The binder covers a patch of the flagellar protein FliL made of strands and an adjoining helical edge, where hydrophobic side chains and accessible backbone lie among charged residues. Every structure and binding effect described here is computed, and none has been measured.

Target sequence: MRKLTNMLVLIMLLGCGLSSSFHAQAEDGAPKDYAYFGFEPDIITNYISKQSKKIGYVRITMEIMVASPDHIAIIEHHAPLLRAAVVEVLGEQDELKVKSPTGKSEIRELCFETINRLLKEETGQELAVSLLFTKYIYH

Starting sequence of the 79-residue minibinder: SRAANRRLFELVLPALAARLRARYERQYGDPDLDVEDFDVESMFEVFSEQLEAMPPEARRAPLAALLREARRLRRARRQ

Backbone model:
């Protein structure tokens, strides 16, 4: 039983090592023709306060930066899938994470990784260059 | 429409509250969450905007599931 678990961990470690090699070459020299897809309406979900036992919500204006305007139509086609996934990610975050600057950054990174995982699964490419929270308001 | 979403929200509210209680228990290990009155309006805002973000054809299955759950919870409360 433990030997199978160790093989899965080893495979994941090898995958991580290979992925880091590919980023060194992409960004030199030329201006990019970046484009932005904005989720409309904003991403909104509840969070739960452990201290007060009350329910709040967070509203995020979330934009996906892509390397070319040609990618926008692809993002639009998959937008319902991407929205559902980021709503689920946000709905699993606790109040302390939602309300802290460090927590906001971790949430953004998790959403970005989730979006790119889904885009790779659906299109064969990680089309998102960056994820932007242009508004981040909690109540 | 916002008025139609309000009517749907009121029908499914027991199910939404139960799901938030279950999420609280998973996150904090404490089943004793009481939903406060203040939170009904914040729950409505999220419900309404999440529903409006879905294409109409995608709304039917999750709404039907919420309605069934809410009806079940109402029957259990009366007993």
């Amino acid at each position: 039983m433990r030997k199978l678990t160790n093989m899965l961990v080893l495979i994941m470690l090898l995958g991580c090592g290979l992925s880091s090699s590919f980023h060194a070459q992409a960004e030199d020299g030329a201006p990019k023709d970046y484009a932005y897809f904005g989720f409309e309406p904003d991403i909104i979900t509840n969070y739960i306060s452990k201290q007060s036992k009350k329910i709040g919500y967070v509203r995020i204006t979330m934009e996906i930066m892509v390397a070319s305007p040609d990618h926008i139509a692809i993002i639009e086609h998959h937008a319902p899938l991407l929205r559902a996934a980021v709503v689920e990610v946000l709905g699993e975050q606790d109040e302390l994470k939602v309300k802290s600057p460090t927590g906001k950054s971790e949430i953004r990174e998790l959403c970005f990784e989730t979006i790119n995982r889904l885009l790779k699964e659906e299109t064969g490419q990680e089309l998102a260059v960056s994820l932007l929270f242009t508004k981040y308001i909690y109540h | 429409s916002r008025a139609a979403n309000r009517r749907l929200f009121e029908l499914v509210l027991p199910a939404l509250a139960a799901r938030l209680r279950a999420r609280y228990e998973r996150q904090y290990g404490d089943p004793d969450l009481d939903v406060e009155d203040f939170d009904v309006e914040s729950m409505f805002e999220v419900f309404s905007e999440q529903l409006e973000a879905m294409p109409p054809e995608a709304r039917r299955a999750p709404l039907a599931a919420l309605l069934r759950e809410a009806r079940r919870l109402r029957r259990a409360r009366r007993q």

At the start, the binder's first helix rests L20 and Y24 on target I48, while its R23, Q27 and Y28 hydrogen-bond to target backbone. Its second helix runs past target I55, Y57 and I44 and reaches target P41 and R83.

## Candidate 1: N5Y/L33Y

Should N5Y/L33Y be adopted, the target is predicted to be held more weakly. Binder N5, in the first helix, has no lasting contact, and loop residue L33 only grazes target K53. The variant cannot be placed reliably on the target, and such sparse original contacts do not explain why. The starting design stays.

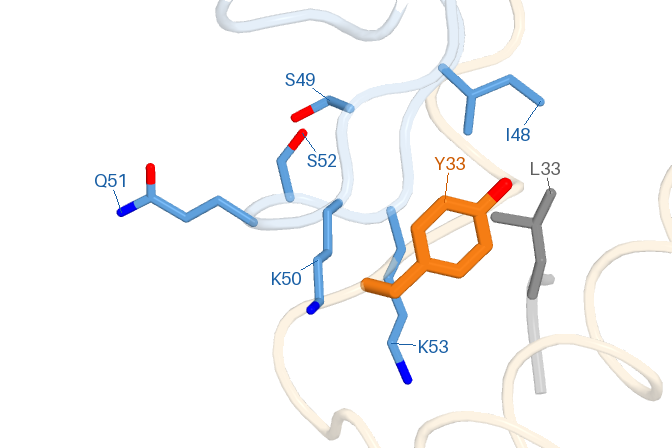
L33Y near target K50 and K53, overlaid on the earlier pose, with the old side chain gray, the new one orange and target residues blue. Each close-up shows one of several predicted models, with close polar atoms joined by dashes; the text goes by what most predictions agree on, which may be fewer bonds.

## Candidate 2: Y24S/D39N

Relative to the best design so far, Y24S/D39N seems in the model to favor complex formation. In the first helix, the small serine still touches target I48, as the tyrosine did. In the second, N39 keeps the aspartate's contact with target I55 and adds a hydrogen bond to its backbone. An amide can donate to a backbone carbonyl, which may help here, though the two replacements cannot be judged separately. Both are carried forward.

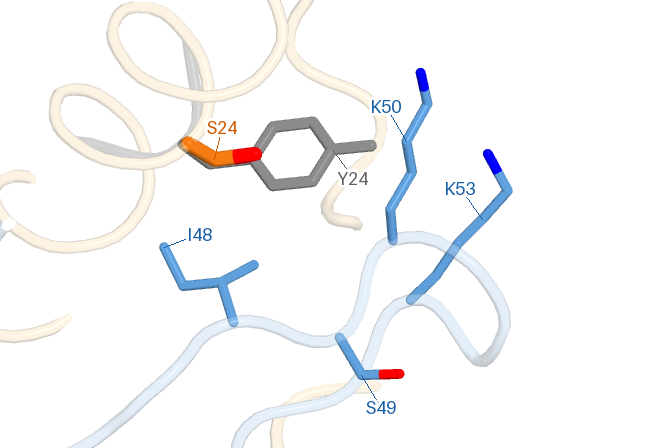
Y24S beside target I48, K50 and K53.

## Candidate 3: L20K/S24A

The sequence containing L20K/S24A is predicted to bind far more loosely. Both positions are in the first helix, where L20 lies against target I48 and I55 and S24 touches I48. No dependable binding arrangement emerges for the variant. Lysine plausibly fits poorly because it brings a charge to two hydrophobic isoleucines, although losing the serine hydroxyl may also matter. Neither replacement is kept.

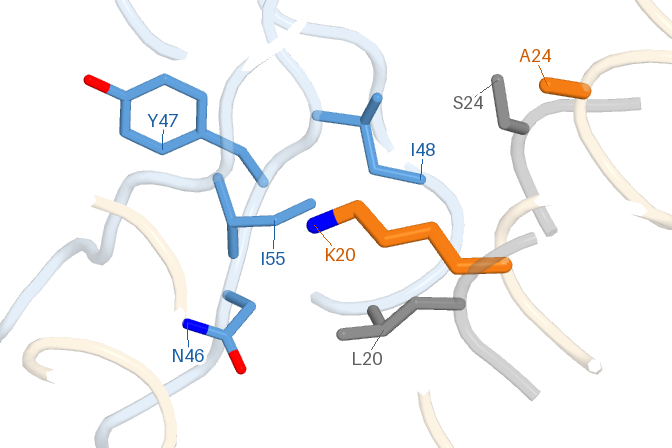
L20K/S24A near target I48 and I55, overlaid on the earlier pose.

## Candidate 4: R23Y/Q27Y

The R23Y/Q27Y pair severely compromises predicted affinity. From the first helix, R23 hydrogen-bonds to the backbone of target N46 and G91, and Q27 to that of G91, E92 and Q93. With the tyrosines, the binder's position becomes uncertain. A rigid ring with one hydroxyl probably cannot reproduce bonds made by flexible side chains with several donor hydrogens. The pair is dropped.

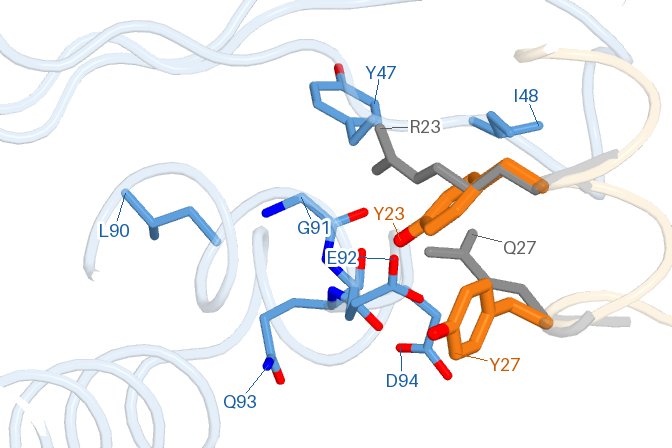
R23Y/Q27Y near target I48, G91 and E92, overlaid on the earlier pose.

## Candidate 5: N39K/S42N

If N39K/S42N is adopted, the target is expected to be held much more weakly. In the second helix, N39 and S42 both hydrogen-bond to the backbone of target I55, and the backbone of S42 bonds to target N46. The variant has no trustworthy placement. Longer side chains may not fit so close to the strand, and lysine could be repelled by target K54. The best design so far is unchanged.

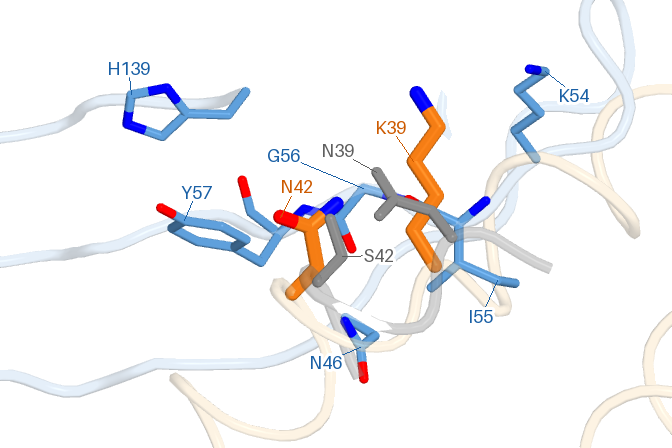
N39K/S42N near target N46, K54 and I55, overlaid on the earlier pose.

## Candidate 6: R23A/A53L

Against the best design so far, R23A/A53L appears in the model to strongly disfavor complex formation. Alanine cannot make the side-chain hydrogen bonds of R23 in the first helix. Leucine adds bulk in the second, where A53 sits against target P41 and R83. Either the lost bonds or crowding could explain why no convincing complex forms in the prediction, and both replacements are discarded.

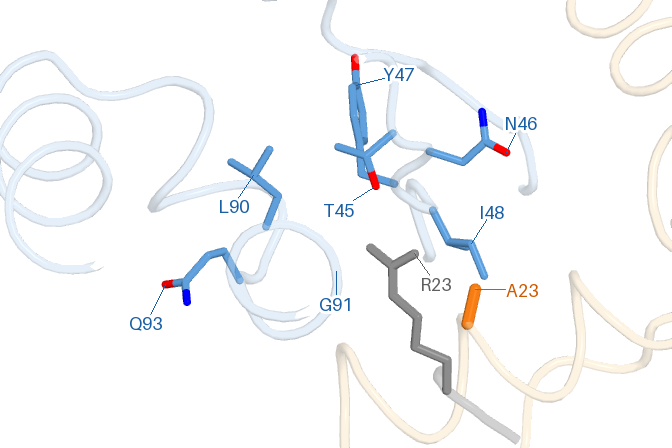
R23A near target N46, I48 and G91.

## Candidate 7: E49D/A53F

The sequence with E49D/A53F is computed to bind much more loosely. In the second helix, E49 rests on target I44 and forms a salt bridge with target R59. Aspartate keeps the charge but shortens the reach, while phenylalanine puts a large ring where A53 meets target P41 and R83. The variant's placement is unreliable, so a stretched bridge and a clash remain only possibilities. Neither replacement goes forward.

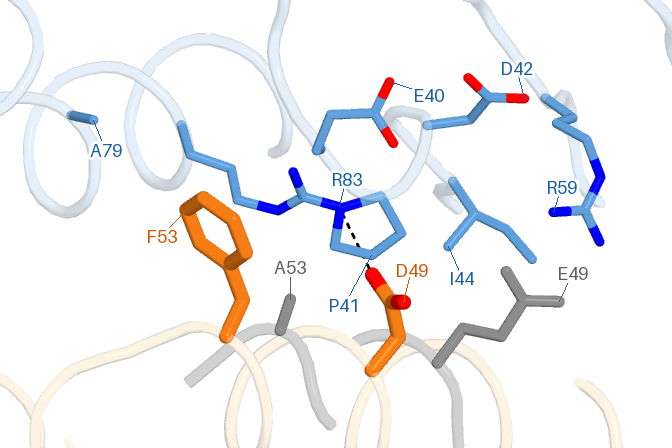
E49D/A53F near target P41, I44, R59 and R83.

## Candidate 8: Q27E/Q50H

The Q27E/Q50H replacements sharply reduce predicted affinity. Q27 in the first helix bonds to the backbone of target G91 through Q93, and Q50 in the second to that of target I44. The model cannot settle on a position for the variant. Glutamate has glutamine's shape but cannot donate hydrogen bonds, and it brings negative charge near target E92 and D94. Histidine may also lack the reach needed at position 50. Both glutamines stay.

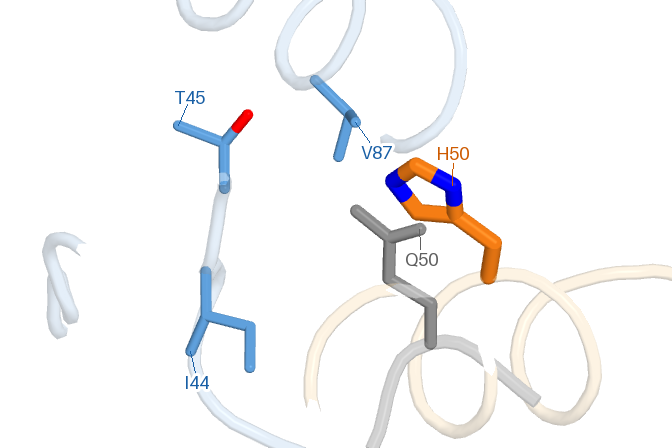
Q50H beside target I44, T45 and V87.

## Candidate 9: R26N/Q27Y

Should R26N/Q27Y be adopted, the predicted hold on the target becomes far weaker. In the first helix, R26 forms a salt bridge with target E92, next to the backbone bonds of Q27. Neutral asparagine cannot form that bridge, and the variant lacks a reliable docking position. Its resemblance to candidate 4 casts suspicion on Y27, without isolating it. The pair is set aside.

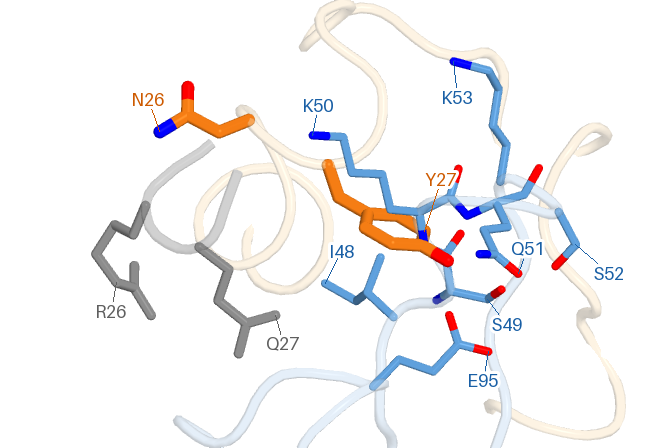
R26N/Q27Y with target I48 through K53 and E95, overlaid on the earlier pose.

## Candidate 10: L20F/N39D

Relative to the best design so far, L20F/N39D is predicted to favor complex formation. In the first helix, F20 keeps the leucine's contacts with target I48 and I55 and extends to target N46. In the second, the restored D39 loses the asparagine's backbone bond to I55 and only brushes it and target K54. Broader coverage by the aromatic ring is a plausible explanation, though it is not tested alone. Both replacements are kept.

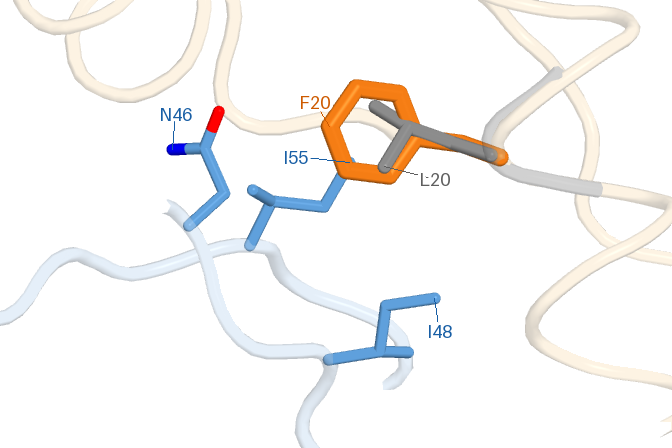
L20F against target N46, I48 and I55, with the old binder overlaid on the new pose.

## Candidate 11: S24Y/A58E

The sequence containing S24Y/A58E is predicted to bind more tightly. Where serine touched only target I48, the restored Y24 in the first helix also lies against target K50 and K53 and hydrogen-bonds to the backbone of K50. In the third helix, A58 had no lasting contact, whereas E58 touches target P80 and forms a salt bridge with target R83.

The binder also shifts: its R23 gains contact with target N46, while its S42 loses a bond there. Since removing Y24 accompanied a gain in candidate 2, the ring's value may depend on its surroundings, or E58 may supply the benefit. Both are carried forward.

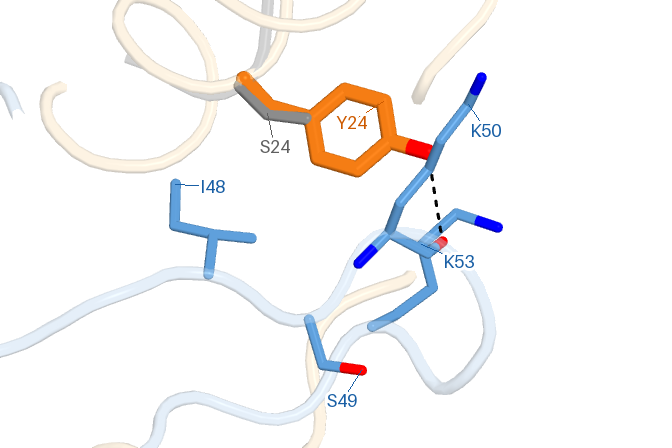
S24Y beside target I48, K50 and K53.

## Candidate 12: E49V/E58Q

The E49V/E58Q pair lowers predicted affinity. In the second helix, V49 touches target P41 and I44 but gives up the glutamate's contact with target Y57 and its salt bridge to R59. In the third, Q58 loses the bridge to target R83 and hardly reaches P80. The likely cost is the loss of negative partners for the target's arginines, which new contacts elsewhere do not appear to offset. Both glutamates remain.

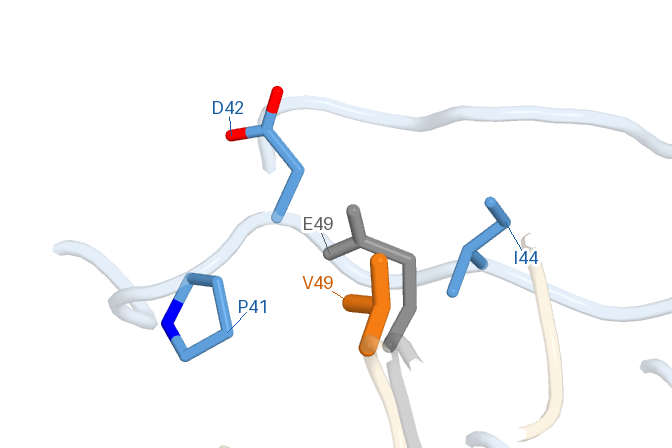
E49V near target P41, D42 and I44, with the old binder overlaid on the new pose.

## Candidate 13: E36D/F38E

With E36D/F38E adopted, the target is expected to be held more tightly. Loop residue E36 had no persistent contact, and F38, in the second helix, lay against target K53 and I55. Now D36 and E38 each form a salt bridge with target K54. The binder shifts, bringing its D30 into a bridge with target K53, although its R23 loses some contact with target N46. Matching these lysines with acids appears to be worth more than the lost aromatic contact. Both replacements are retained.

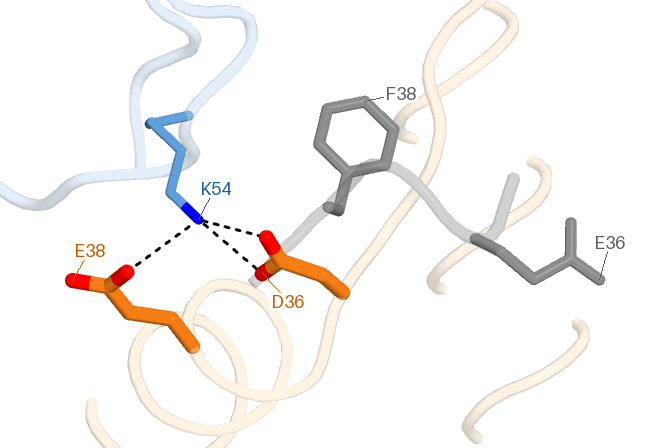
E36D/F38E beside target K54, with the old binder overlaid on the new pose.

## Candidate 14: R23M/D39Y

Compared with the best design so far, R23M/D39Y seems in the model to strongly disfavor complex formation. In the first helix, M23 touches target N46 and I48 but lacks the arginine's bonds to the backbone of N46, G91 and Q93. In the second, D39 had by now a salt bridge to target K54 and a bond to the backbone of I55. Y39 instead meets target I48 and K53 and bonds to the backbone of S49, and the binder moves. The new contacts apparently cannot replace the polar ones, and the pair is dropped.

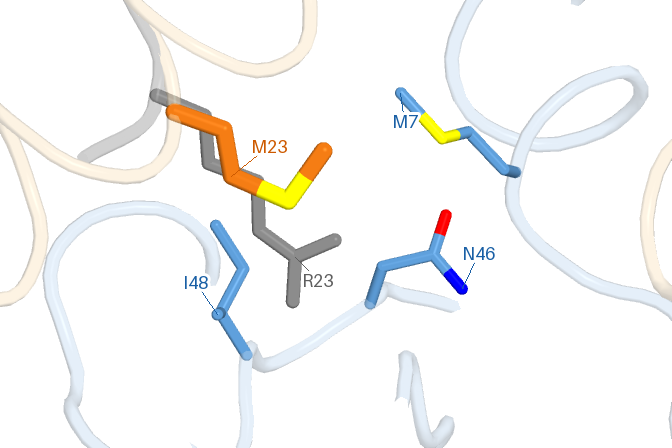
R23M near target N46 and I48, with the old binder overlaid on the new pose.

## Candidate 15: Y24F/M43Q

The sequence carrying Y24F/M43Q is predicted to bind far more loosely. In the first helix, F24 still lies on target I48 and K53 but, lacking the hydroxyl, loses the bond to the backbone of K50. In the second, Q43 still touches target I55, though an amide suits an isoleucine less well than methionine does. Binder F20 also loses target N46. Because S24 was tolerated earlier without the K50 bond, the added polarity at position 43 may well contribute. Neither replacement is kept.

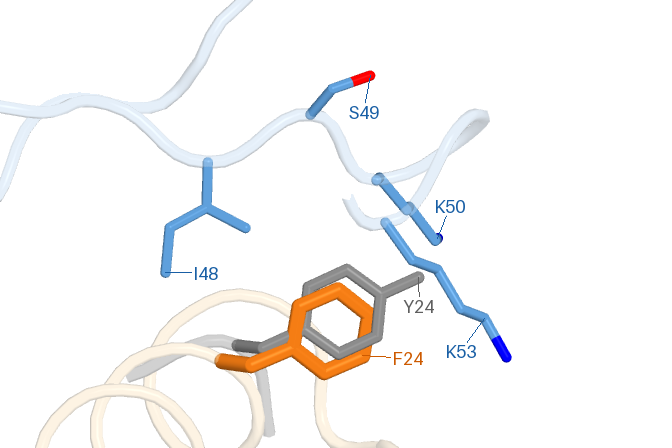
Y24F beside target I48, K50 and K53.

## Candidate 16: E38Q/V46Y

The E38Q/V46Y replacements greatly compromise predicted affinity. Both lie in the second helix. Neutral Q38 loses the salt bridge to target K54 and makes no lasting contact. V46 nestled among target I44, T45, N46 and Y57, but Y46 touches only I44, and binder S42 loses its bond to N46. Tyrosine is probably too large for this site, though the lost charge may share the blame. The pair is discarded.

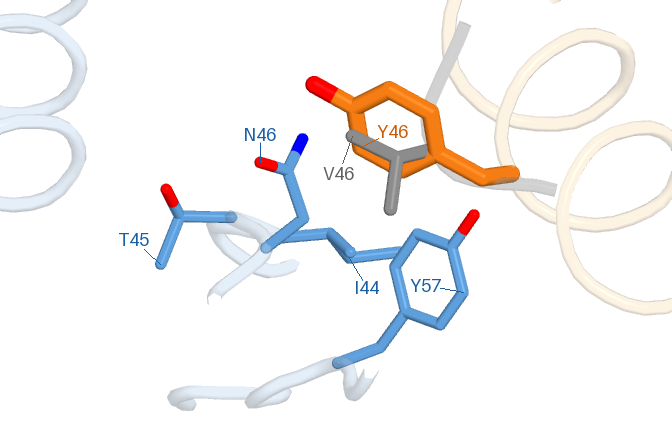
V46Y near target I44, T45, N46 and Y57.

## What FliL wants from a binder

The best design overall is candidate 13, predicted to bind far better than the start, through a confidently modelled interface. Its net replacements are L20F/E36D/F38E/A58E.

Final sequence: SRAANRRLFELVLPALAARFRARYERQYGDPDLDVDDEDVESMFEVFSEQLEAMPPEERRAPLAALLREARRLRRARRQ

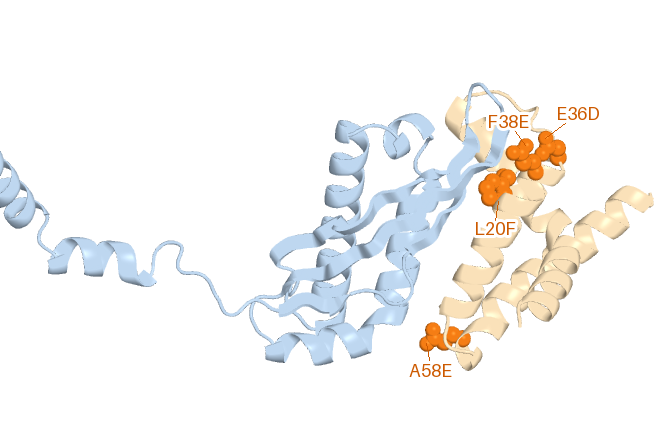
The whole final complex, with the target pale blue, the binder pale orange and side chains that differ from the start as orange spheres.

Since replacements always come in pairs, preferences at single positions are inferences. The predictions favor hydrophobic cover for target I48 and I55, supplied by binder F20, Y24 and M43. They also favor hydrogen-bond donors facing target backbone: binder R23 and Q27 toward N46 and G91 through Q93, S42 toward I55, and Q50 toward I44.

Around this core, the predictions favor acidic binder residues, with D30 facing target K53, with D36, E38 and D39 facing K54, and with E49 facing R59. Binder E58 bridges to target R83 when introduced, but is not a steady contact in the final complex, so its role is less certain.

Compact side chains appear best at binder positions 46 and 53, against target I44 and Y57 and target P41 and R83 respectively. The predictions argue against adding bulk there, replacing R23 or Q27, neutralizing the acids that face the target's positive charges, and putting lysine at binder position 20 or 39.